The surface this antibody Fv covers on phosphoribosyl-AMP cyclohydrolase centres on a glutamate-rich helix and a neighbouring strand, each presenting a leucine among polar side chains.

Target sequence: MNIPGIAYNADGLVPCIVQDADTLEVLMMAWMSEESLALTLERGETVFWSRSRRELWHKGATSGNVQKLVELRYDCDADTLLALVHPAGPACHTGERTCFYRAFPR

Starting Fv: VH: QVQLQESGPGLVKPSQTLSLTCSFSGFSSSSSIQGVGWIRQPSGKGLEWLAHIYYSGNTNYNPSLKSRLTISKDTSKNQVSLKITSVTAADTAVYFCAHASRSTVRIDYWGQGTLVTVSS VL: DIQMTQSTSSLSASVGDRVTITCRASQSIDFFLNWYQQKPGKAVKLLIYYVDNLESGVPSRFSGSGSGTDYTLTISSLQQEDFATYFCQQFGSGLKTFGQGTKLEIK

Modelled complex:
Amino acid sequence: MNIPGIAYNADGLVPCIVQDADTLEVLMMAWMSEESLALTLERGETVFWSRSRRELWHKGATSGNVQKLVELRYDCDADTLLALVHPAGPACHTGERTCFYRAFPR
Amino acid sequence: QVQLQESGPGLVKPSQTLSLTCSFSGFSSSSSIQGVGWIRQPSGKGLEWLAHIYYSGNTNYNPSLKSRLTISKDTSKNQVSLKITSVTAADTAVYFCAHASRSTVRIDYWGQGTLVTVSS
Amino acid sequence: DIQMTQSTSSLSASVGDRVTITCRASQSIDFFLNWYQQKPGKAVKLLIYYVDNLESGVPSRFSGSGSGTDYTLTISSLQQEDFATYFCQQFGSGLKTFGQGTKLEIK
Repeated sequence: MNIPGIAYNADGLVPCIVQDADTLEVLMMAWMSEESLALTLERGETVFWSRSRRELWHKGATSGNVQKLVELRYDCDADTLLALVHPAGPACHTGERTCFYRAFPR
Repeated sequence: QVQLQESGPGLVKPSQTLSLTCSFSGFSSSSSIQGVGWIRQPSGKGLEWLAHIYYSGNTNYNPSLKSRLTISKDTSKNQVSLKITSVTAADTAVYFCAHASRSTVRIDYWGQGTLVTVSS
Repeated sequence: DIQMTQSTSSLSASVGDRVTITCRASQSIDFFLNWYQQKPGKAVKLLIYYVDNLESGVPSRFSGSGSGTDYTLTISSLQQEDFATYFCQQFGSGLKTFGQGTKLEIK
């Protein structure tokens, strides 16, 4: 499999937006390293790089709330990824379906 | 077919810099996540991962050794080099270069290894 | 750091035996575990990746299993060519670490 030339930032990371493949709802955003991107494509489930823990993070490995990859896209500058997924459960650790459930007041 | 060959000095004196070269061939067009790394094995002991360089140029180092390690590539020669500064007898080992086709953790092709002895 | 321990450094068995080699992690490592085979004078060979996936060209008598902290490599019917050292490798913490190896000797 040939992986596109992704423009990782100075820390070796690229942001990844995670979107429900059926509803098109944006579920979360996290960071991928070259290694976590390769694992995501090979495993077929999202694997991120945790900046705070400095380690690979297999989303949902403990909870069962994995995100089954449907398609991985990148933007025109190749500096942002879009992962279309079938989520097995809530994307957010709070139990919410998406991490974007709070809004600024009007 | 994929091939990797290590080249090194055989013998290095304490406090000097150890330089190793990996020559490789048989890989298709490189992608940003493919790359070459180094692993070593001291006599009678287990394997120790040292460093990896992606074809993108990004590097990853064993944090316990990072201050002494430099990995680099020469794409025109299909070569990857490792330098280890301030060597001691503890750096005596067989040094392997290895290719990771998918990620640095799925190491699918290894060289035969080259012995480096650190001795006065 | 995640430490990988292979409690048995050497194991003797006969051709045809079922052999199990174990590997224990100091903390949970999910699917981030591989197995390798090392024979004297030969290149190291990847056998099993991500706990239980057989690398292409590896005989089906090899299998892997485990979860959490405890992992095993099994050879269902030992063959003469399986005399080697076997080691596990984890990669779940950003530092790739290997077990110290289990040497499999033919009786």

All structures and binding outcomes here come from computation, not experiment. Numbering runs sequentially along each chain, and residues without a heavy-chain or light-chain label belong to the target.

Initially, heavy-chain Ile33, Tyr54, Ser56 and Asn58 surround Glu34, while light-chain Lys96 and heavy-chain Arg106 form salt bridges with Glu35 and Glu42, respectively. Light-chain aromatics cover Leu39, Leu56 and His58. Each mutant is compared with the parent sequence, the best design up to that point.

For binding to the target, heavy-chain Ser101Thr with light-chain Gly92Gln is predicted to be detrimental. The serine has no stable contact, and the glycine only grazes Glu55 and Leu56. The mutant cannot be placed reliably, so contacts do not explain the loss.

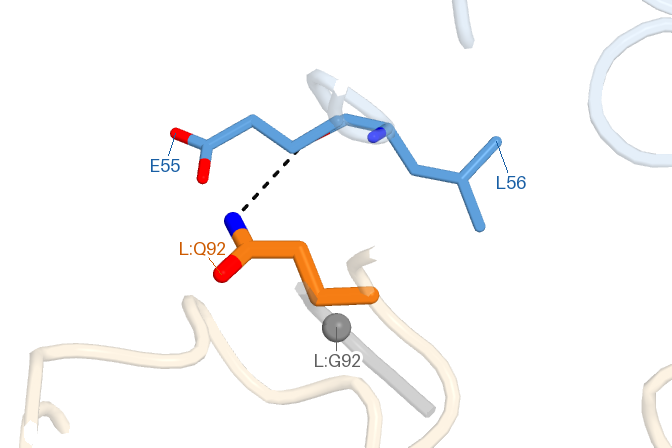
Light-chain Gly92Gln beside Glu55 and Leu56, with the old side chain gray, the new one orange and target residues blue. In every panel, a dashed line is a polar contact in that particular model; only those that persist from model to model count as bonds in the text.

Bottom line on heavy-chain Ser31Thr and Arg106Tyr with light-chain Phe31Lys: much poorer predicted binding. The original residues touch Ile3, pair with Glu42 and lie against Arg43 and His58, respectively. No dependable pose emerges, but removing a salt bridge and putting lysine near Arg43 could both cost.

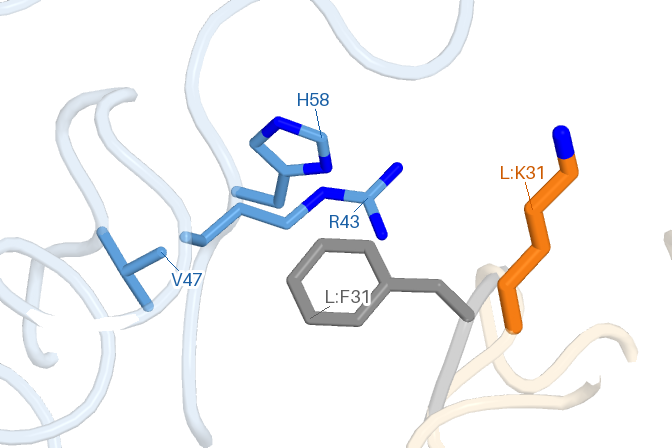
Light-chain Phe31Lys, overlaid on the parent pose, near Arg43, Val47 and His58.

With heavy-chain Val105Leu and light-chain Gly92Gln, the binder is expected to grip the target worse. Both add bulk, one against Glu35 and the other beside Glu55 and Leu56, but the mutant's placement is too uncertain to reveal a cause.

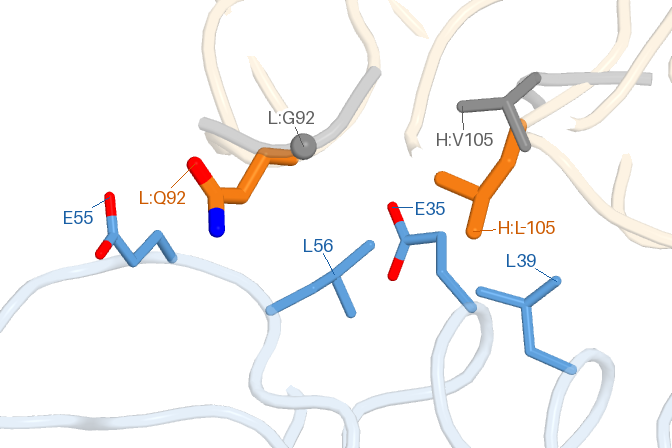
Heavy-chain Val105Leu and light-chain Gly92Gln with Glu35, Leu39, Glu55 and Leu56.

Under heavy-chain Ile33Tyr, Tyr54Phe and Arg106Asn, computed affinity moves sharply downward. The isoleucine sits among Ile3, Glu34 and Ala38, and the original tyrosine rests on Glu34. With the new pose unresolved, crowding there and loss of the Glu42 salt bridge are only possible explanations.

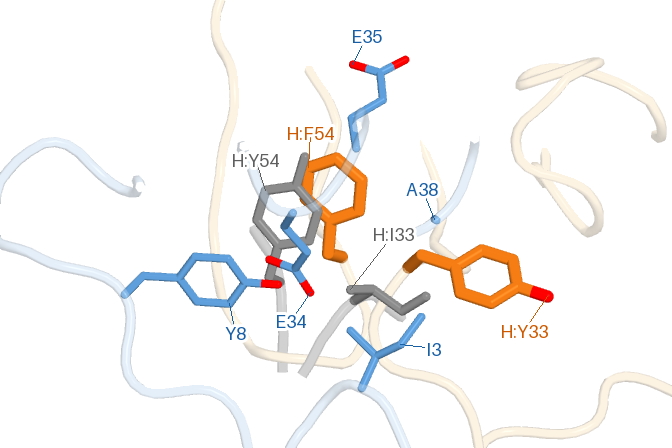
Heavy-chain Ile33Tyr and Tyr54Phe near Ile3, Glu34, Glu35 and Ala38.

After heavy-chain Tyr54Lys and Val105Leu with light-chain Leu95Gly, the binder is predicted to hold on more tightly than the parent sequence does. The CDR-H2 lysine trades packing against Glu34 for a salt bridge with Glu35, and the longer CDR-H3 leucine reaches Leu39 as well as Glu35. Light-chain position 95 has no lasting contact either way. The pose shifts away from Ile3 and Pro4, and light-chain Asp30 gains Ala61 and the His58 backbone. Complementary charge and added hydrophobic contact plausibly help, and all three substitutions carry forward.

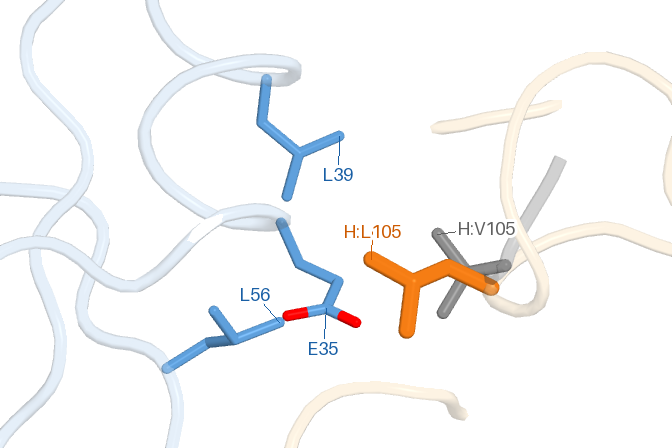
Heavy-chain Val105Leu with Glu35, Leu39 and Leu56.

Our model suggests that heavy-chain Ile33Gly with light-chain Gly92Gln enhances recognition of the target. The new glycine largely releases Glu34. The CDR-L3 glutamine keeps a backbone hydrogen bond with Leu56, adds another to that backbone and lies against Glu55 and Leu56. Glu42 loses heavy-chain Arg106 but gains a hydrogen bond from light-chain Tyr49. Since the glutamine appears in two earlier losses, its value may depend on the shifted pose or its companions. Both substitutions are kept.

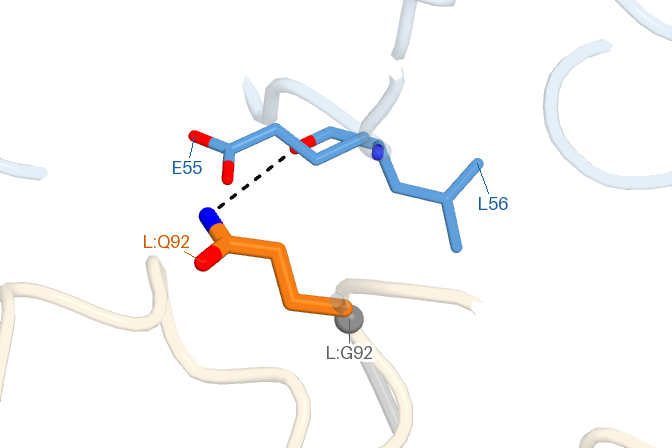
Light-chain Gly92Gln alongside Glu55 and Leu56.

For predicted binding, light-chain Phe32Asn with Phe91Arg is strongly detrimental. The first ring spans Leu39, Val47, Leu56, Trp57 and His58, and the second meets Leu56. No reliable pose results; polar replacements probably suit this hydrophobic patch poorly.

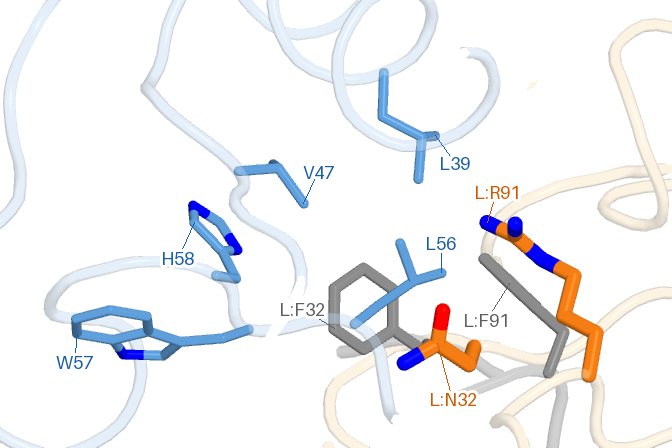
Light-chain Phe32Asn and Phe91Arg with Leu39, Val47, Leu56, Trp57 and His58.

The verdict on light-chain Tyr49Phe and Asp52Asn: much poorer modelled binding. Phenylalanine still touches Glu42 but lacks the hydroxyl to bond with it, and neutral asparagine gives up the Arg43 salt bridge. Light-chain Asp30 also leaves His58. These losses apparently outweigh the restored pairing of heavy-chain Arg106 with Glu42.

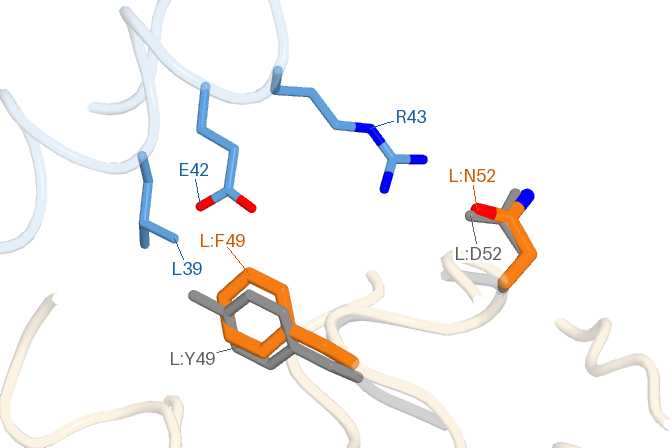
Light-chain Tyr49Phe and Asp52Asn near Leu39, Glu42 and Arg43.

With heavy-chain Arg102Ser and light-chain Phe32Met, the binder is expected to grip better. The CDR-H3 serine replaces a salt bridge to Glu42 with a hydrogen bond. The CDR-L1 methionine retains Leu56, Trp57 and His58 but drops Leu39 and Val47. A flexible hydrophobic side chain may fit the strand more comfortably, though the contacts alone do not explain the gain. Both join the parent sequence.

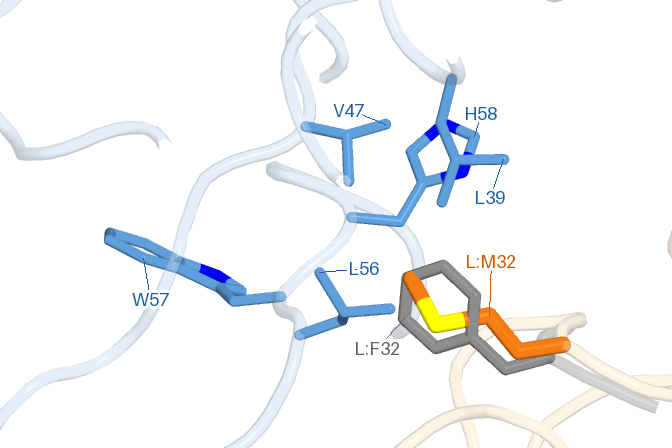
Light-chain Phe32Met with Leu39, Val47, Leu56, Trp57 and His58.

Under heavy-chain Lys54Leu, Ser102Leu and Leu105Thr, predicted affinity falls steeply. The lysine's salt bridges with Glu34 and Glu35 disappear, and the serine's bond to Glu42 gives way to packing against Met1, Ala38, Leu39 and Glu42. Light-chain Asp52 also loses Arg43. Threonine adds hydrogen bonding to Glu35, seemingly too little to offset nonpolar groups beside carboxylates.

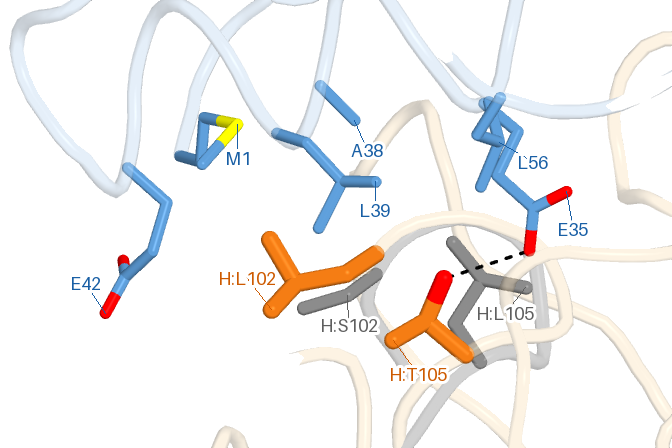
Heavy-chain Ser102Leu and Leu105Thr near Met1, Glu35, Ala38, Leu39 and Glu42.

After heavy-chain Ser32Thr and Ser103Lys with light-chain Gln92Tyr, the modelled hold is far looser than the parent's. Of the serines, only the second has a steady contact, with Glu35. Tyrosine may be unable to reproduce the glutamine's bond to the Leu56 backbone, but there is no trustworthy pose to check.

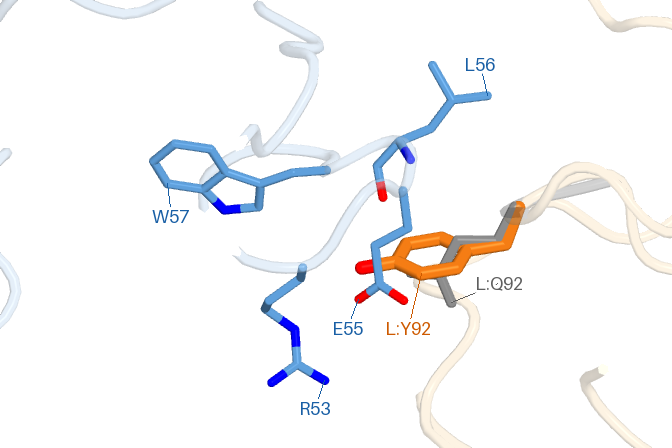
Light-chain Gln92Tyr, overlaid on the parent pose, with Arg53, Glu55, Leu56 and Trp57.

Our model suggests that heavy-chain Ser31Lys, Ser32Met and Ser103Arg hinder recognition. Neither CDR-H1 position engages the target before or after. Arginine keeps the Glu35 contact and pairs with Glu34, but heavy-chain Lys54 loses its packing there and heavy-chain Ser102 its bond to Glu42. The added charge may come at the expense of existing contacts.

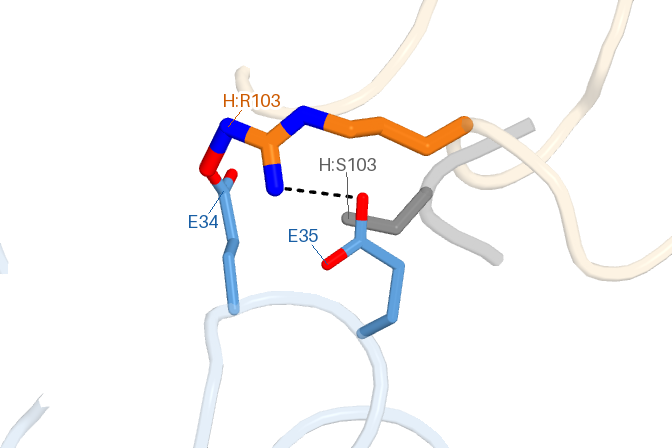
Heavy-chain Ser103Arg beside Glu34 and Glu35.

For binding, heavy-chain Leu105Thr with light-chain Asn53Asp is computed to be detrimental. Aspartate turns a glancing contact with Arg43 into a salt bridge, but the shorter threonine scarcely reaches Glu35 and Leu39. Heavy-chain Lys54 and Ser102 lose their bonds to Glu35 and Glu42, suggesting a poorer seat on the helix.

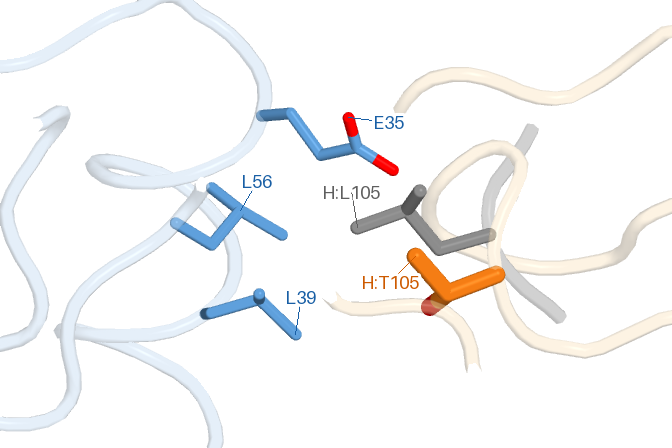
Heavy-chain Leu105Thr with Glu35, Leu39 and Leu56.

Bottom line on heavy-chain Ser32Ile and Ser103His: predicted binding is essentially unaffected. Isoleucine, like the serine it replaces, finds no steady partner. Histidine extends the Glu35 contact to Glu34 while heavy-chain Lys54 loses packing there, perhaps an even exchange. The parent sequence stays.

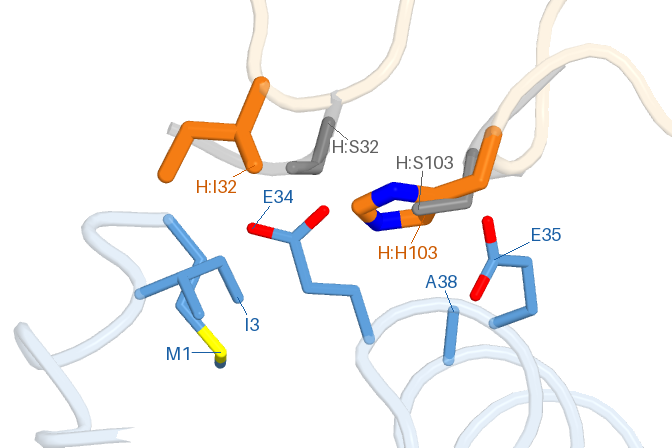
Heavy-chain Ser103His and Ser32Ile near Met1, Ile3, Glu34, Glu35 and Ala38.

With heavy-chain Ser31Thr, Lys54Leu and Ser102Tyr, the predicted grip is far worse. Threonine makes no stable contact, leucine forfeits the glutamate salt bridges, and tyrosine lies across Met1, Ala38 and Glu42 without the serine's hydrogen bond. Light-chain Asp30 and Phe31 also release His58. Again, packing seems a poor substitute for polar pairing on this helix.

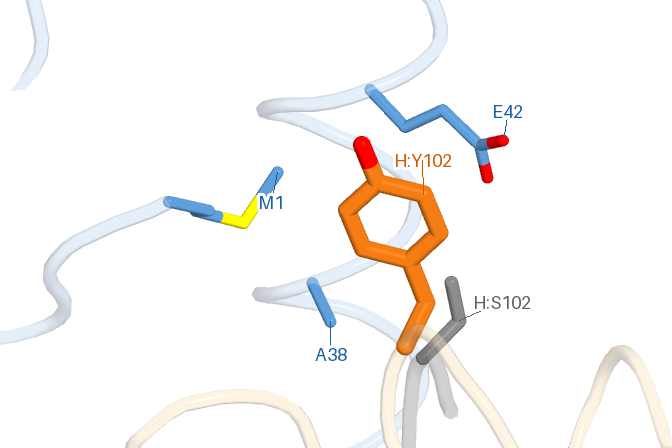
Heavy-chain Ser102Tyr with Met1, Ala38 and Glu42.

Under light-chain Asp30Gly, Phe91Tyr and Ser93Lys, computed affinity drops greatly. Tyrosine adds Leu56 to its Leu39 contact, and lysine gains a salt bridge with Glu55. However, glycine abandons His58 and Ala61, and light-chain Tyr49 and Tyr50 lose hydrogen bonds to Glu42 and Arg43. The aspartate may help position the light chain.

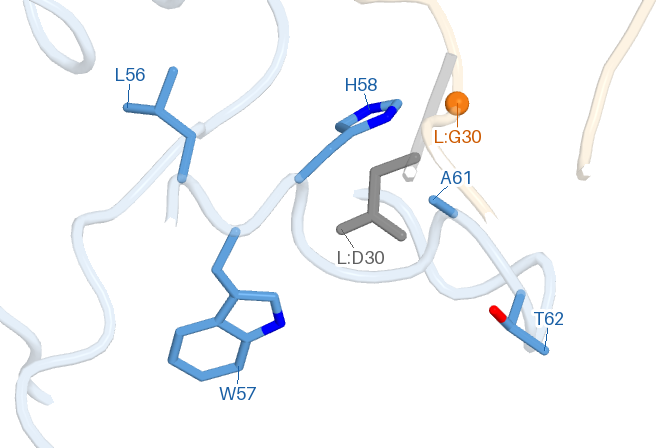
Light-chain Asp30Gly near Trp57, His58, Ala61 and Thr62.

After heavy-chain Gln34Lys and Ser102Leu with light-chain Phe31Gly, the binder is expected to hold on more loosely. Heavy-chain position 34 remains unengaged, leucine swaps the Glu42 hydrogen bond for packing along the helix, and glycine uncovers His58 and Ala61. Either loss could contribute.

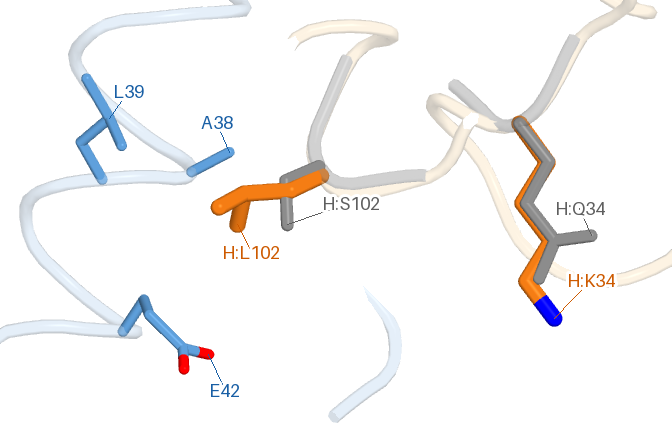
Heavy-chain Ser102Leu and Gln34Lys with Ala38, Leu39 and Glu42.

The best design carries heavy-chain Ile33Gly, Tyr54Lys, Arg102Ser and Val105Leu with light-chain Phe32Met, Gly92Gln and Leu95Gly. Its interface is confidently modelled, and its predicted binding is far better than the starting Fv's.

Final Fv: VH: QVQLQESGPGLVKPSQTLSLTCSFSGFSSSSSGQGVGWIRQPSGKGLEWLAHIKYSGNTNYNPSLKSRLTISKDTSKNQVSLKITSVTAADTAVYFCAHASSSTLRIDYWGQGTLVTVSS VL: DIQMTQSTSSLSASVGDRVTITCRASQSIDFMLNWYQQKPGKAVKLLIYYVDNLESGVPSRFSGSGSGTDYTLTISSLQQEDFATYFCQQFQSGGKTFGQGTKLEIK

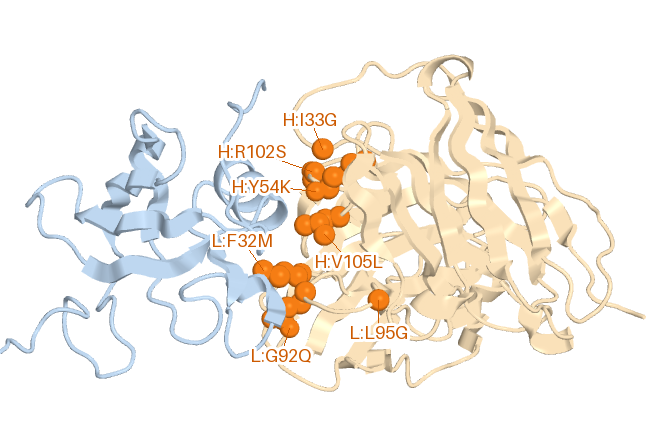
The whole final complex, target pale blue and binder pale orange, with side chains that differ from the start as orange spheres.

Along the helix, the predictions favor a positive charge at heavy-chain 54 for Glu34 and Glu35, a small hydrogen-bond donor at heavy-chain 102 for Glu42, and leucine at heavy-chain 105 to reach Leu39. Light-chain Tyr49 and Asp52 supply a hydroxyl for Glu42 and a carboxylate for Arg43, while light-chain Tyr50 and Phe91 cover Leu39. Along the strand, they favor light-chain Asp30 and Gln92 for bonds to the target backbone, with hydrophobic light-chain Phe31 and Met32 around His58.

They disfavor large nonpolar replacements for the glutamates' polar partners, polar residues over the leucine patch, and glycine in place of the His58 contacts. A new salt bridge does not rescue mutants that lose these interactions. Because every mutant combines substitutions, each single-position preference remains an inference.